Nanobody Substitutions on One Face of Diedel

The target is Diedel, a small cysteine-rich protein from Drosophila, and the binder is a nanobody, a single antibody domain that reaches its target mainly through three loops, CDR1, CDR2 and CDR3. The site poses a mixed chemical problem: acidic side chains lie close to greasy and aromatic ones, so a binder must satisfy charge and fill nonpolar surface at once. All structures and outcomes here are computed, not measured, and laboratory experiments would have to confirm any effect on binding.

Each mutant carries one or more substitutions and is compared with the working design, the best version so far. Its substitutions are carried forward only if it is predicted to bind better. Residues are numbered sequentially along each chain.

Target sequence: MLFLSPLPQWLLLWLGLGTLLQQLRPTDGVCCPSRAIAFQLIDREDDCRLYDAKQSQNGICTMSICDDGTAVRGTYCGKGPCNIFGCNCENGCRKGNPLQIFQDYFGDYHIRQLHFV

Starting nanobody, the first working design: QVQLVESGGALVQPGGSLRLSCAASGFDLSLFAVRWYRQAPGKEREWVAGMSASGSYTSYEDSVKGRFTISRDDARNTVYLQMNSLKPEDTAVYYCNVLSAKNYWGQGTQVTVSS

The predicted pose of the binder on its target:
């Protein structure tokens, strides 16, 4: 019968913590997070909330969008349902160049200074 | 082809009601905020009401608050303006507008309030 070497108690704690942290990681699949943007309104009569955005300071609007340039409809940017981490979404992620698409939707007519935050 | 068609404008007496419709075709209206504007003869176009794409936010010009209600029916690709307690100063051509870079407008619908 082979002796098992006694492992230090701190090493066992580190091994257990490492495996627990790996179990808490997102899955190996594709994840579909949102992106945060900021922009300013051109018209005095406009409102950030018309864009489903929040007003931060002095007319600066902020919101989360998906890569297809549209507002997040829930928490994540899948074309269909995702797991609880926002990964392995049915039919993949909503795709595109989000700043270009959002600017094409609203352009210099309504918004300016569009950028990621 | 992208098209917005306003309808429902009519001649009504003061205190009357109308419901305006704005039907969209050629694009998905649910992606955009919608606004109602009006223009009286010889006056500049003025904003009346707006609704966010989600429908969670609505806003109104002060003179129409409590009398006008904007709503949307995304299944029919249509936005409405319910106008109650109409006054002679509400007389105008009413336009819907989609909040987008393409600046889509309809042709307008005439509302006339007179005794």
């Amino acid at each position: 019968m082979l002796f098992l070497s006694p492992l230090p108690q701190w090493l066992l704690l580190w091994l257990g913590l490492g495996t627990l942290l790996q179990q808490l990681r997102p899955t190996d699949g594709v994840c579909c997070p949102s992106r945060a943007i900021a922009f300013q309104l051109i018209d005095r009569e406009d409102d950030c909330r018309l864009y489903d955005a929040k007003q931060s300071q002095n007319g600066i609007c902020t919101m989360s969008i998906c890569d297809d340039g549209t507002a997040v409809r829930g928490t994540y940017c899948g074309k269909g349902p995702c797991n609880i981490f926002g990964c392995n979404c049915e039919n993949g992620c909503r795709k595109g160049n989000p700043l270009q698409i959002f600017q094409d939707y609203f352009g210099d007519y309504h918004i300016r200074q569009l950028h990621f935050v | 082809q992208v098209q917005l068609v306003e309808s429902g404008g009519a001649l009504v007496q003061p205190g009357g009601s109308l419901r305006l419709s704005c039907a969209a075709s050629g694009f998905d209206l649910s992606l955009f905020a919608v606004r109602w504007y009006r223009q009286a003869p010889g006056k500049e176009r003025e904003w009346v009401a707006g609704m966010s794409a989600s429908g969670s936010y609505t806003s109104y010009e002060d003179s129409v608050k409590g009398r006008f209600t904007i709503s949307r029916d995304d299944a029919r690709n249509t936005v409405y303006l319910q106008m109650n307690s109409l006054k002679p100063e509400d007389t105008a051509v009413y336009y819907c507008n989609v909040l987008s870079a393409k600046n889509y407008w309809g042709q307008g619908t005439q509302v006339t309030v007179s005794s």

On the target, Asp46, Asp47 and Asp52 supply negative charge and Arg49 supplies positive charge. Leu50, Tyr51, Tyr105, Phe106 and Tyr109 offer nonpolar or aromatic surface, with His110 at the edge.

1. When S54N is introduced into the working design, binding to the target is predicted to weaken. Ser54 sits in CDR2 and hydrogen-bonds to the target's Asp52 through both its backbone and its side chain. In the mutant, the model cannot place Asn54 reliably, so the fate of those bonds is unclear. Asparagine is also polar but larger, and the extra bulk may disturb a close fit. Ser54 stays.

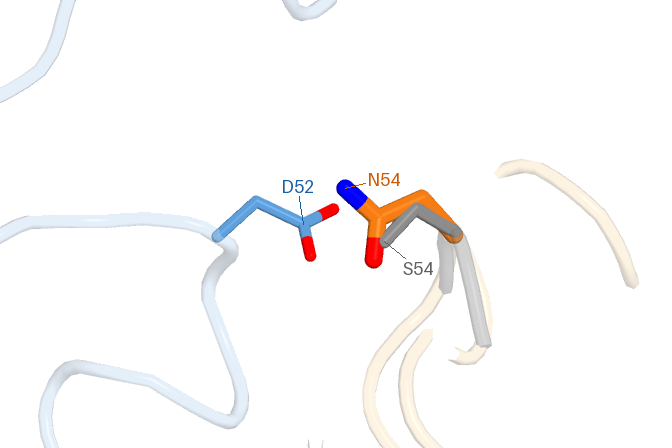
Close-up of S54N beside the target's Asp52, with the old side chain in gray, the new one in orange and the target in blue. In every panel, a dashed line is a polar contact in that particular model; the text counts only contacts that most of the models share.

2. The mutant combining A33G, Y57F and A101G is compared with the working design, and its predicted binding is judged equivalent. Gly33 nearly loses the contact Ala33 made with the target's Leu50. Phe57 gives up Tyr57's hydrogen bonds to the target's Asp47 and Arg49 but still covers Asp47, Arg49 and Leu50. Gly101 keeps the backbone pairing with the target's Tyr105 while losing the side-chain contacts with Tyr105 and Phe106. Elsewhere, the binder's Arg35 gains a salt bridge with the target's Asp46, which may offset some losses. The working design is unchanged.

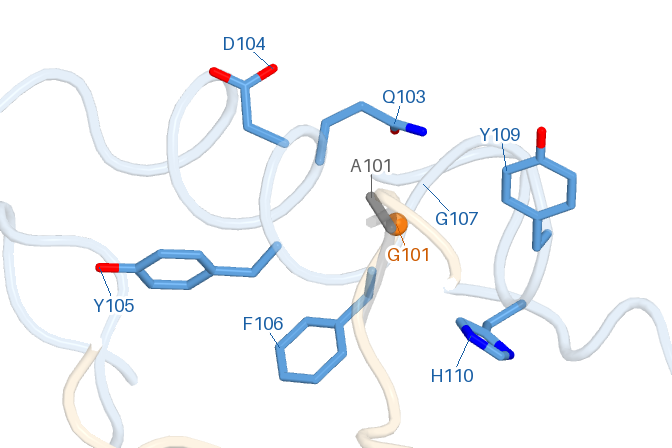
Close-up of A101G near the target's Tyr105 and Phe106.

3. Engagement of the target by the mutant carrying Y57S and N103Q is predicted to wane severely. In the working design, Tyr57 in CDR2 lies over the target's Asp47, Arg49 and Leu50 and hydrogen-bonds to the first two, while Asn103 in CDR3 rests against the target's Tyr109. Neither replacement can be positioned with confidence. Serine is far smaller than tyrosine and has no ring, a probable handicap, but the pair cannot be separated. Both original residues remain.

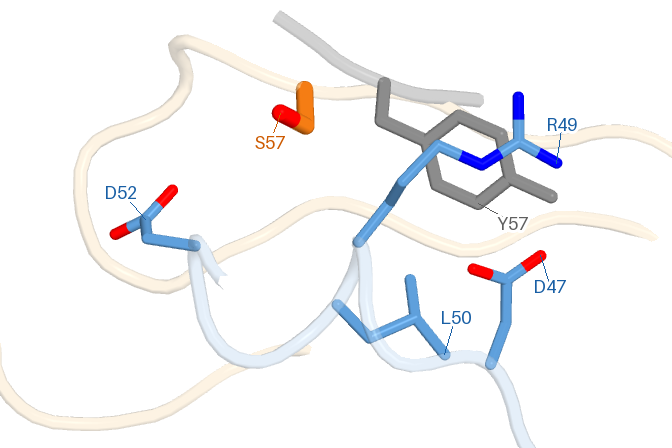
Close-up of Y57S near the target's Asp47, Arg49 and Leu50.

4. The affinity of the mutant with F32S, S54Y and L99F, set against the working design, is predicted to come out far behind. Phe32 in CDR1 normally sits against the target's Tyr105, Ser54 bonds to Asp52, and Leu99 in CDR3 contacts Tyr51, Phe106 and His110. The model gives no dependable position for any of the three new side chains. Together they remove one aromatic ring and add two elsewhere, so changed bulk is a plausible cause, though no single substitution can be blamed. None is kept.

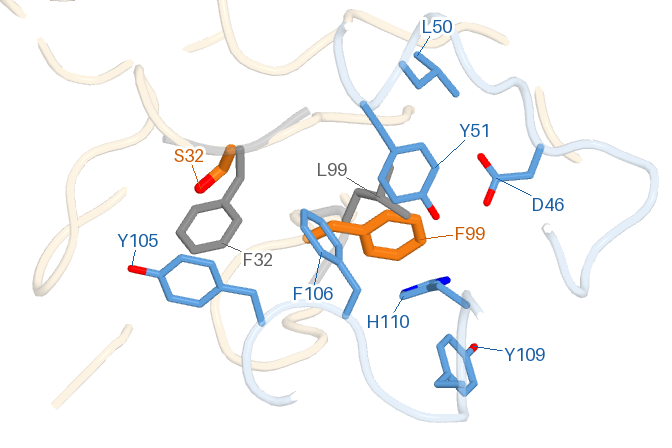
Close-up of L99F and F32S laid onto the earlier design's pose, near the target's Tyr51, Tyr105 and Phe106.

5. Note on F32H: predicted binding goes down. This substitution stands alone, so the result belongs to position 32. Phe32 presents a nonpolar ring to the target's Tyr105; His32 has a smaller, more polar ring, and its placement is uncertain. The likely difficulty is that histidine is less at home against an aromatic neighbor than phenylalanine. Phe32 stays.

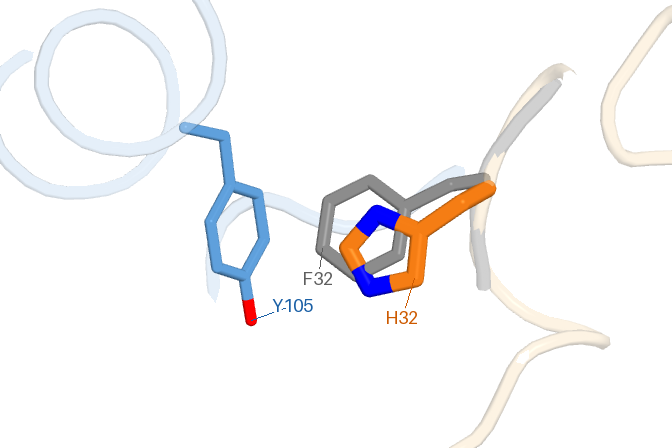
Close-up of F32H laid onto the earlier design's pose, facing the target's Tyr105.

6. When F32Y and Y57I are introduced into the working design, binding to the target is predicted to weaken greatly. Tyr32 keeps the ring that meets the target's Tyr105 but adds a hydroxyl. Ile57 loses both the ring and the hydroxyl that serve Tyr57 at Asp47, Arg49 and Leu50. Neither new residue has a trustworthy placement. Isoleucine's inability to hydrogen-bond through its side chain may contribute, but the two effects remain entangled. The working design stands.

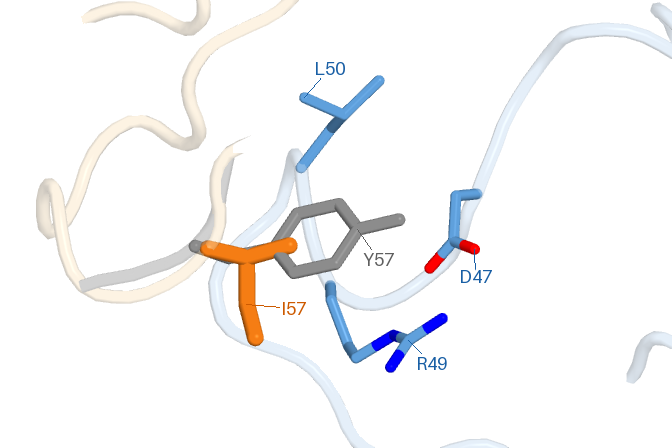
Close-up of Y57I laid onto the earlier design's pose, near the target's Asp47, Arg49 and Leu50.

7. The L99Y mutant is compared with the working design, and its predicted binding is judged worse. Leu99 touches the target's Tyr51, Phe106 and His110. Tyr99 keeps Tyr51 and His110, loses Phe106, and gains contact with Asp46 plus hydrogen bonds to Asp46 and Tyr51. More hydrogen bonds, then, do not bring a better prediction. Perhaps the larger, more polar side chain suits this largely nonpolar spot less well. Leu99 remains.

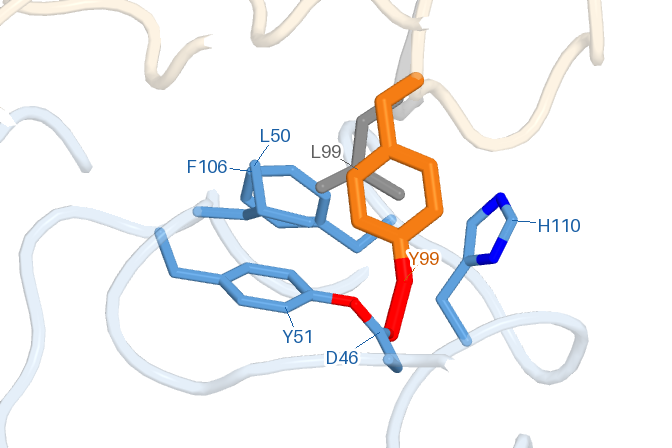
Close-up of L99Y among the target's Asp46, Tyr51, Phe106 and His110.

8. Engagement of the target by the S100K mutant is predicted to persist unchanged. Ser100 in CDR3 hydrogen-bonds to the target's His110 through its own backbone, and Lys100 does the same. This probably explains why so different a side chain is tolerated. Leu31 gains contact with the target's Thr70, while Tyr57 loses its hydrogen bond to Arg49. With no predicted gain, Ser100 stays for now.

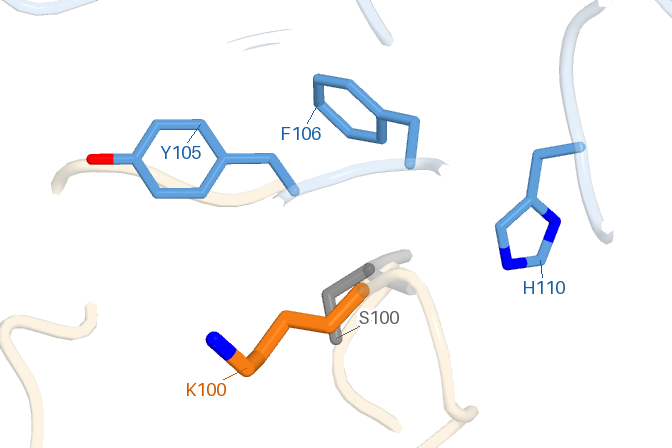
Close-up of S100K near the target's His110, Tyr105 and Phe106.

9. The affinity of the L99F mutant, set against the working design, is predicted to come out behind. Here L99F is tested alone. Phe99 still meets the target's Tyr51 and His110 but no longer Phe106. The mutant also gains a salt bridge from the binder's Arg35 to the target's Asp46 and a contact from Leu31 to Thr70, yet these do not rescue it. A rigid ring may simply fit less well here than a flexible aliphatic chain. Leu99 is retained.

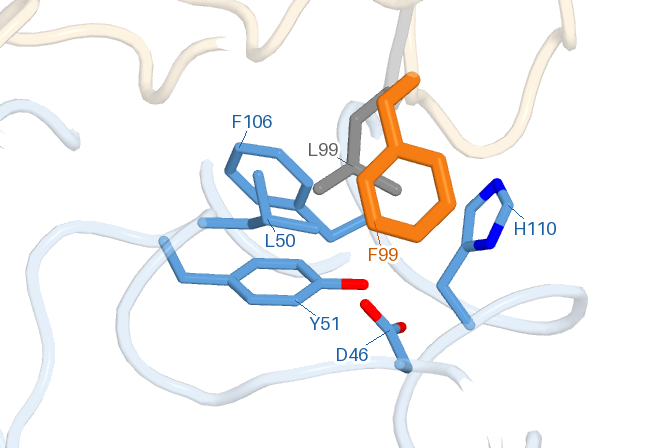
Close-up of L99F near the target's Tyr51, Phe106 and His110.

10. Note on L31I: predicted binding goes up. Leu31 in CDR1 has no steady contact with the target, whereas Ile31 reaches Thr70 and Tyr105. The neighboring Phe32 also adds a contact with the target's Phe106. Leucine and isoleucine are equally large and nonpolar, so the different branching of the chain is the likeliest source of the gain. L31I is carried forward, and the working design now has Ile31.

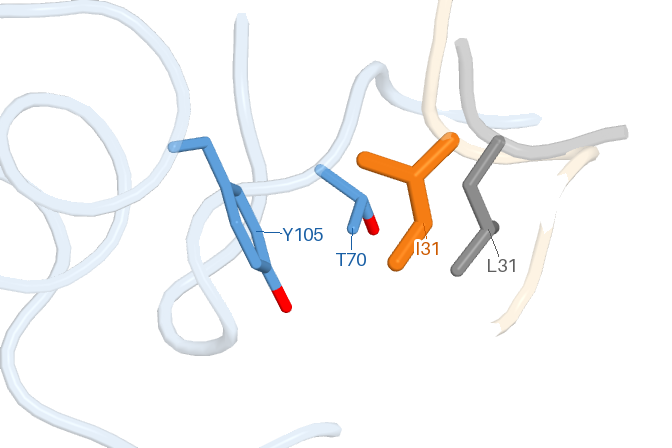
Close-up of L31I beside the target's Thr70 and Tyr105.

11. When Y57L is introduced into the working design, binding to the target is predicted to weaken greatly. Tyr57 covers the target's Asp47, Arg49 and Leu50 and hydrogen-bonds to Arg49. Leu57 cannot be located with confidence. Leucine is nonpolar and fairly large, so greasiness alone seems insufficient; the missing aromatic ring is a reasonable suspect. With no second substitution involved, this is clean evidence for keeping Tyr57.

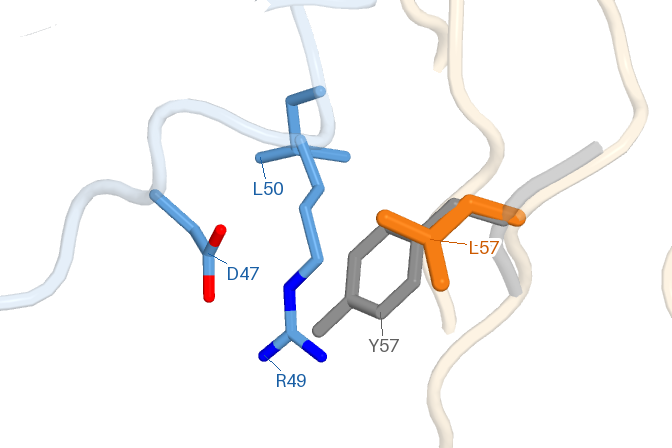
Close-up of Y57L laid onto the earlier design's pose, near the target's Asp47, Arg49 and Leu50.

12. The mutant combining A33G and L99I is compared with the working design, and its predicted binding is judged better. Gly33 makes only a faint contact with the target's Leu50. Ile99 touches the same residues as Leu99 did: Leu50, Tyr51 and His110. The binder's Arg35 gains a salt bridge with the target's Asp46, an attraction of opposite charges that may help, although the same bridge appeared in L99F without saving it. The two substitutions cannot be ranked. Both are carried forward.

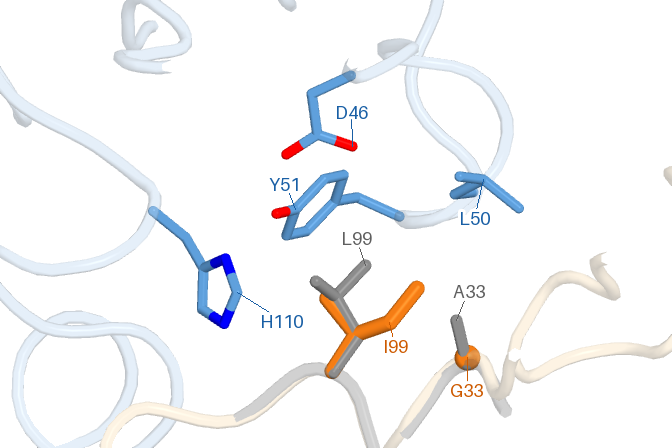
Close-up of L99I and A33G near the target's Leu50, Tyr51 and His110.

13. Engagement of the target by the mutant carrying S52Y and I99Y is predicted to wane severely. Ser52 in CDR2 touches the target's Leu50 and hydrogen-bonds to Asp52; Ile99 contacts Leu50, Tyr51 and His110. Neither tyrosine settles into a reliable position. Two much bulkier side chains, both sharing Leu50 as a neighbor, may crowd the site, but their shares of the loss are unknown. Ser52 and Ile99 stay.

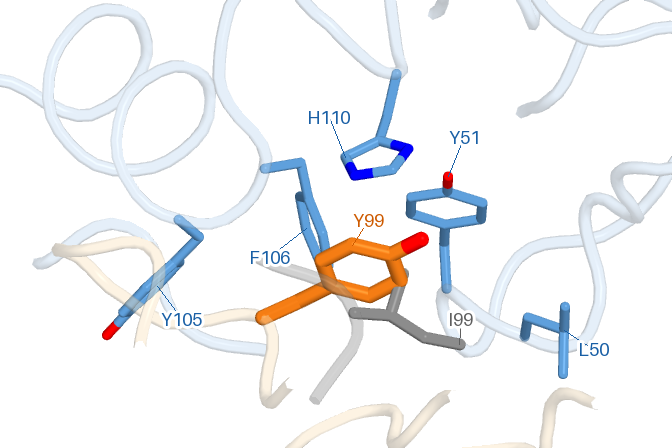
Close-up of I99Y near the target's Leu50, Tyr51 and His110.

14. The affinity of the mutant with F32T, R35K and Y57G, set against the working design, is predicted to come out behind. Lys35 preserves the salt bridge to the target's Asp46 and adds contact with Leu50. Thr32, however, hardly meets Tyr105, and Gly57 leaves only traces of contact with Arg49, Leu50 and Asp52. Ser59 gains a hydrogen bond to the target's Asp47, among other small rearrangements. Losing two aromatic rings probably outweighs these gains, though the trio is not resolved. None is adopted.

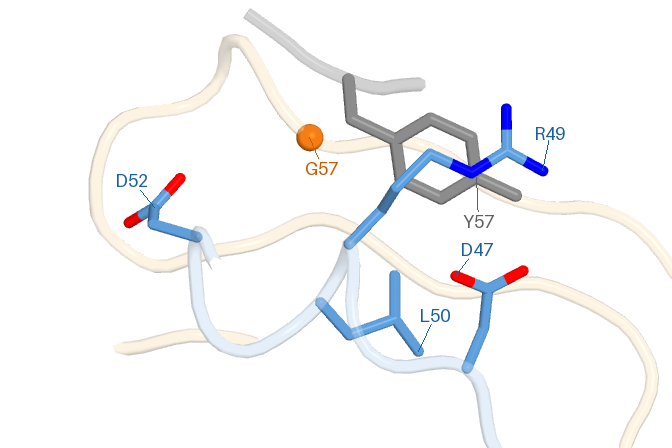
Close-up of Y57G near the target's Asp47, Arg49, Leu50 and Asp52.

15. Note on S100F with N103M: predicted binding goes down. Phe100 keeps the backbone hydrogen bond to the target's His110 and adds contact with Tyr105. Met103 still touches the target's Tyr109 but loses Asn103's hydrogen bond to it, as expected for a nonpolar side chain. Since contacts are gained as well as lost, they do not fully explain the result, and neither substitution can be singled out. Ser100 and Asn103 remain.

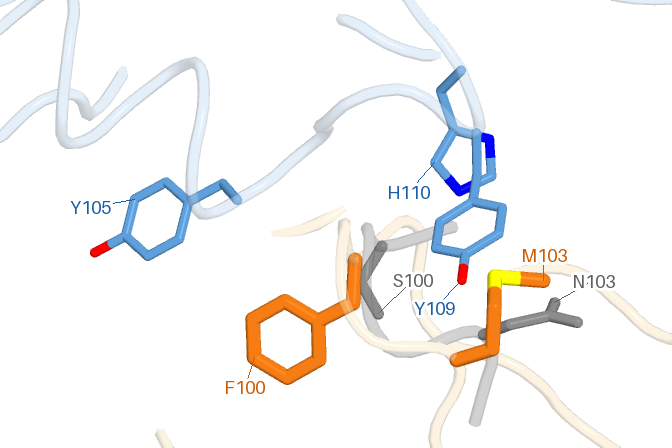
Close-up of S100F and N103M near the target's Tyr105, Tyr109 and His110.

16. When S54N, S100F and A101F are introduced into the working design, binding to the target is predicted to weaken greatly. Asn54 is now well placed, keeping both hydrogen bonds to the target's Asp52 and adding side-chain contact. Phe100 gains Tyr105 but loses the backbone bond to His110. Phe101 keeps its backbone pairing with Tyr105 but trades Phe106 for Gly107. Two adjacent bulky rings may push CDR3 out of place, though the combination hides individual effects. All three are dropped.

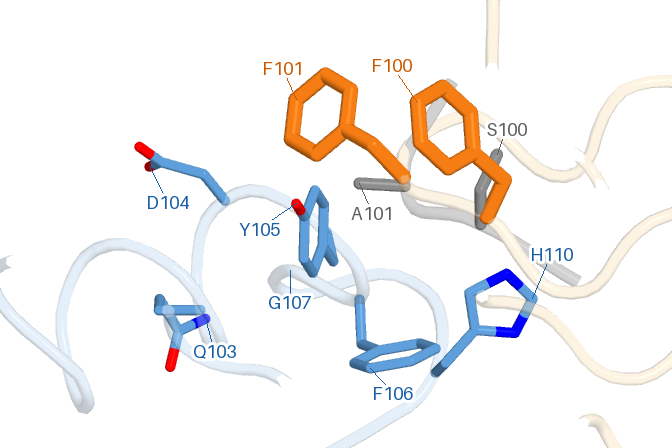
Close-up of A101F and S100F near the target's Tyr105, Phe106, Gly107 and His110.

17. The mutant combining S54N, S100K and K102D is compared with the working design, and its predicted binding is judged better. Asn54 again keeps both hydrogen bonds to the target's Asp52 and adds contact, perhaps because it is larger than serine. Lys100 retains the backbone bond to His110, and position 102 has no steady contact before or after. Ala53 gains backbone pairing with the target's Leu50, while Ser52 loses its bond to Asp52. The credit cannot be divided, especially as S54N alone fared worse in the starting design. All three are carried forward.

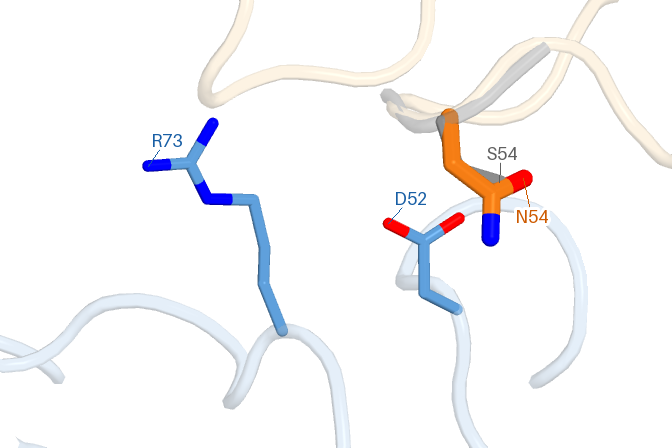
Close-up of S54N near the target's Asp52 and Arg73.

18. Engagement of the target by the mutant carrying G33L and Y57A is predicted to wane severely. Gly33 makes only a light contact with the target's Leu50, while Tyr57 covers Asp47, Arg49 and Leu50 and bonds to Arg49. Neither Leu33 nor Ala57 has a credible placement. The mutant adds bulk at one position and removes it at the other, and either change could plausibly hurt. Gly33 and Tyr57 stay.

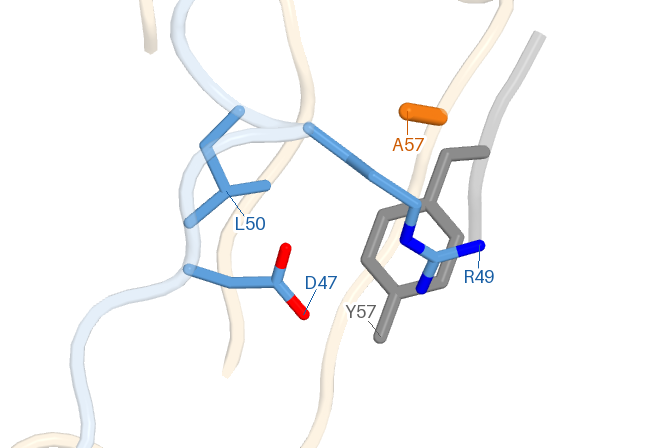
Close-up of Y57A near the target's Asp47, Arg49 and Leu50.

19. The affinity of the I99L mutant, set against the working design, is predicted to come out even. Leu99 keeps the target's Leu50 and Tyr51 but loses His110, and the salt bridge between the binder's Arg35 and the target's Asp46 disappears. The contacts alone would suggest a loss, so they do not explain the tie. Similar size and greasiness may make the two residues interchangeable here. Ile99 is kept.

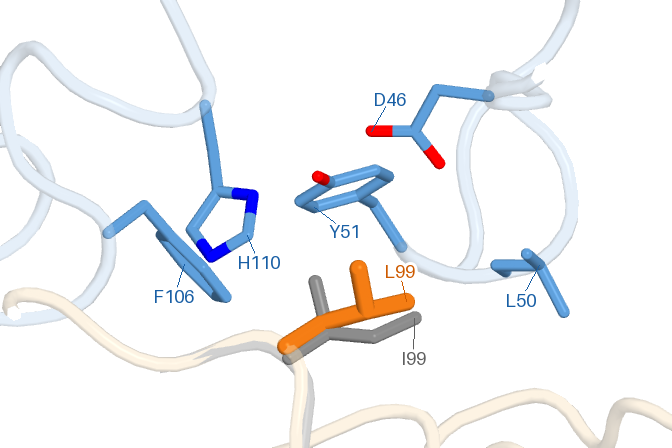
Close-up of I99L near the target's Leu50, Tyr51 and His110.

The best design is therefore the mutant from paragraph 17, which carries L31I, A33G, S54N, L99I, S100K and K102D. It is predicted to bind far better than the starting nanobody.

Final nanobody: QVQLVESGGALVQPGGSLRLSCAASGFDLSIFGVRWYRQAPGKEREWVAGMSANGSYTSYEDSVKGRFTISRDDARNTVYLQMNSLKPEDTAVYYCNVIKADNYWGQGTQVTVSS

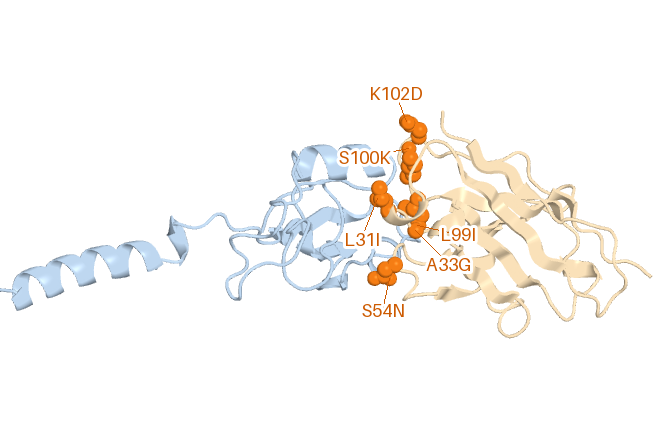
The whole final complex, with the target in pale blue, the binder in pale orange and the side chains that differ from the start as orange spheres.

What does this face of Diedel want from a binder? The predictions most consistently favor tyrosine at position 57, over the target's Asp47, Arg49 and Leu50. Leucine fails there on its own, and serine, isoleucine, glycine and alanine all appear in losing combinations. Phenylalanine appears in an equivalent one, so the ring may matter more than the hydroxyl.

Position 99 favors a branched aliphatic side chain against Leu50 and Tyr51. Isoleucine and leucine come out even in the final setting, while phenylalanine and tyrosine each lose when tested alone. In CDR1, isoleucine at 31 is a clear predicted gain, and phenylalanine at 32 is preferred over histidine; serine, tyrosine and threonine at 32 were seen only in losing mixtures. Arg35 can pair with Asp46, but that salt bridge does not by itself decide the outcome.

Near Asp52, position 54 calls for a small polar residue. Whether serine or asparagine is better seems to depend on the rest of the binder. Position 100 works mainly through its backbone and tolerates lysine, while phenylalanine there appears only in losing combinations. Small residues look safest at 33, 52 and 101, and asparagine at 103, though the evidence against their replacements always comes from combined substitutions. Overall, the predictions favor keeping the aromatic anchors at 32 and 57, a compact aliphatic residue at 99, and little added bulk in between.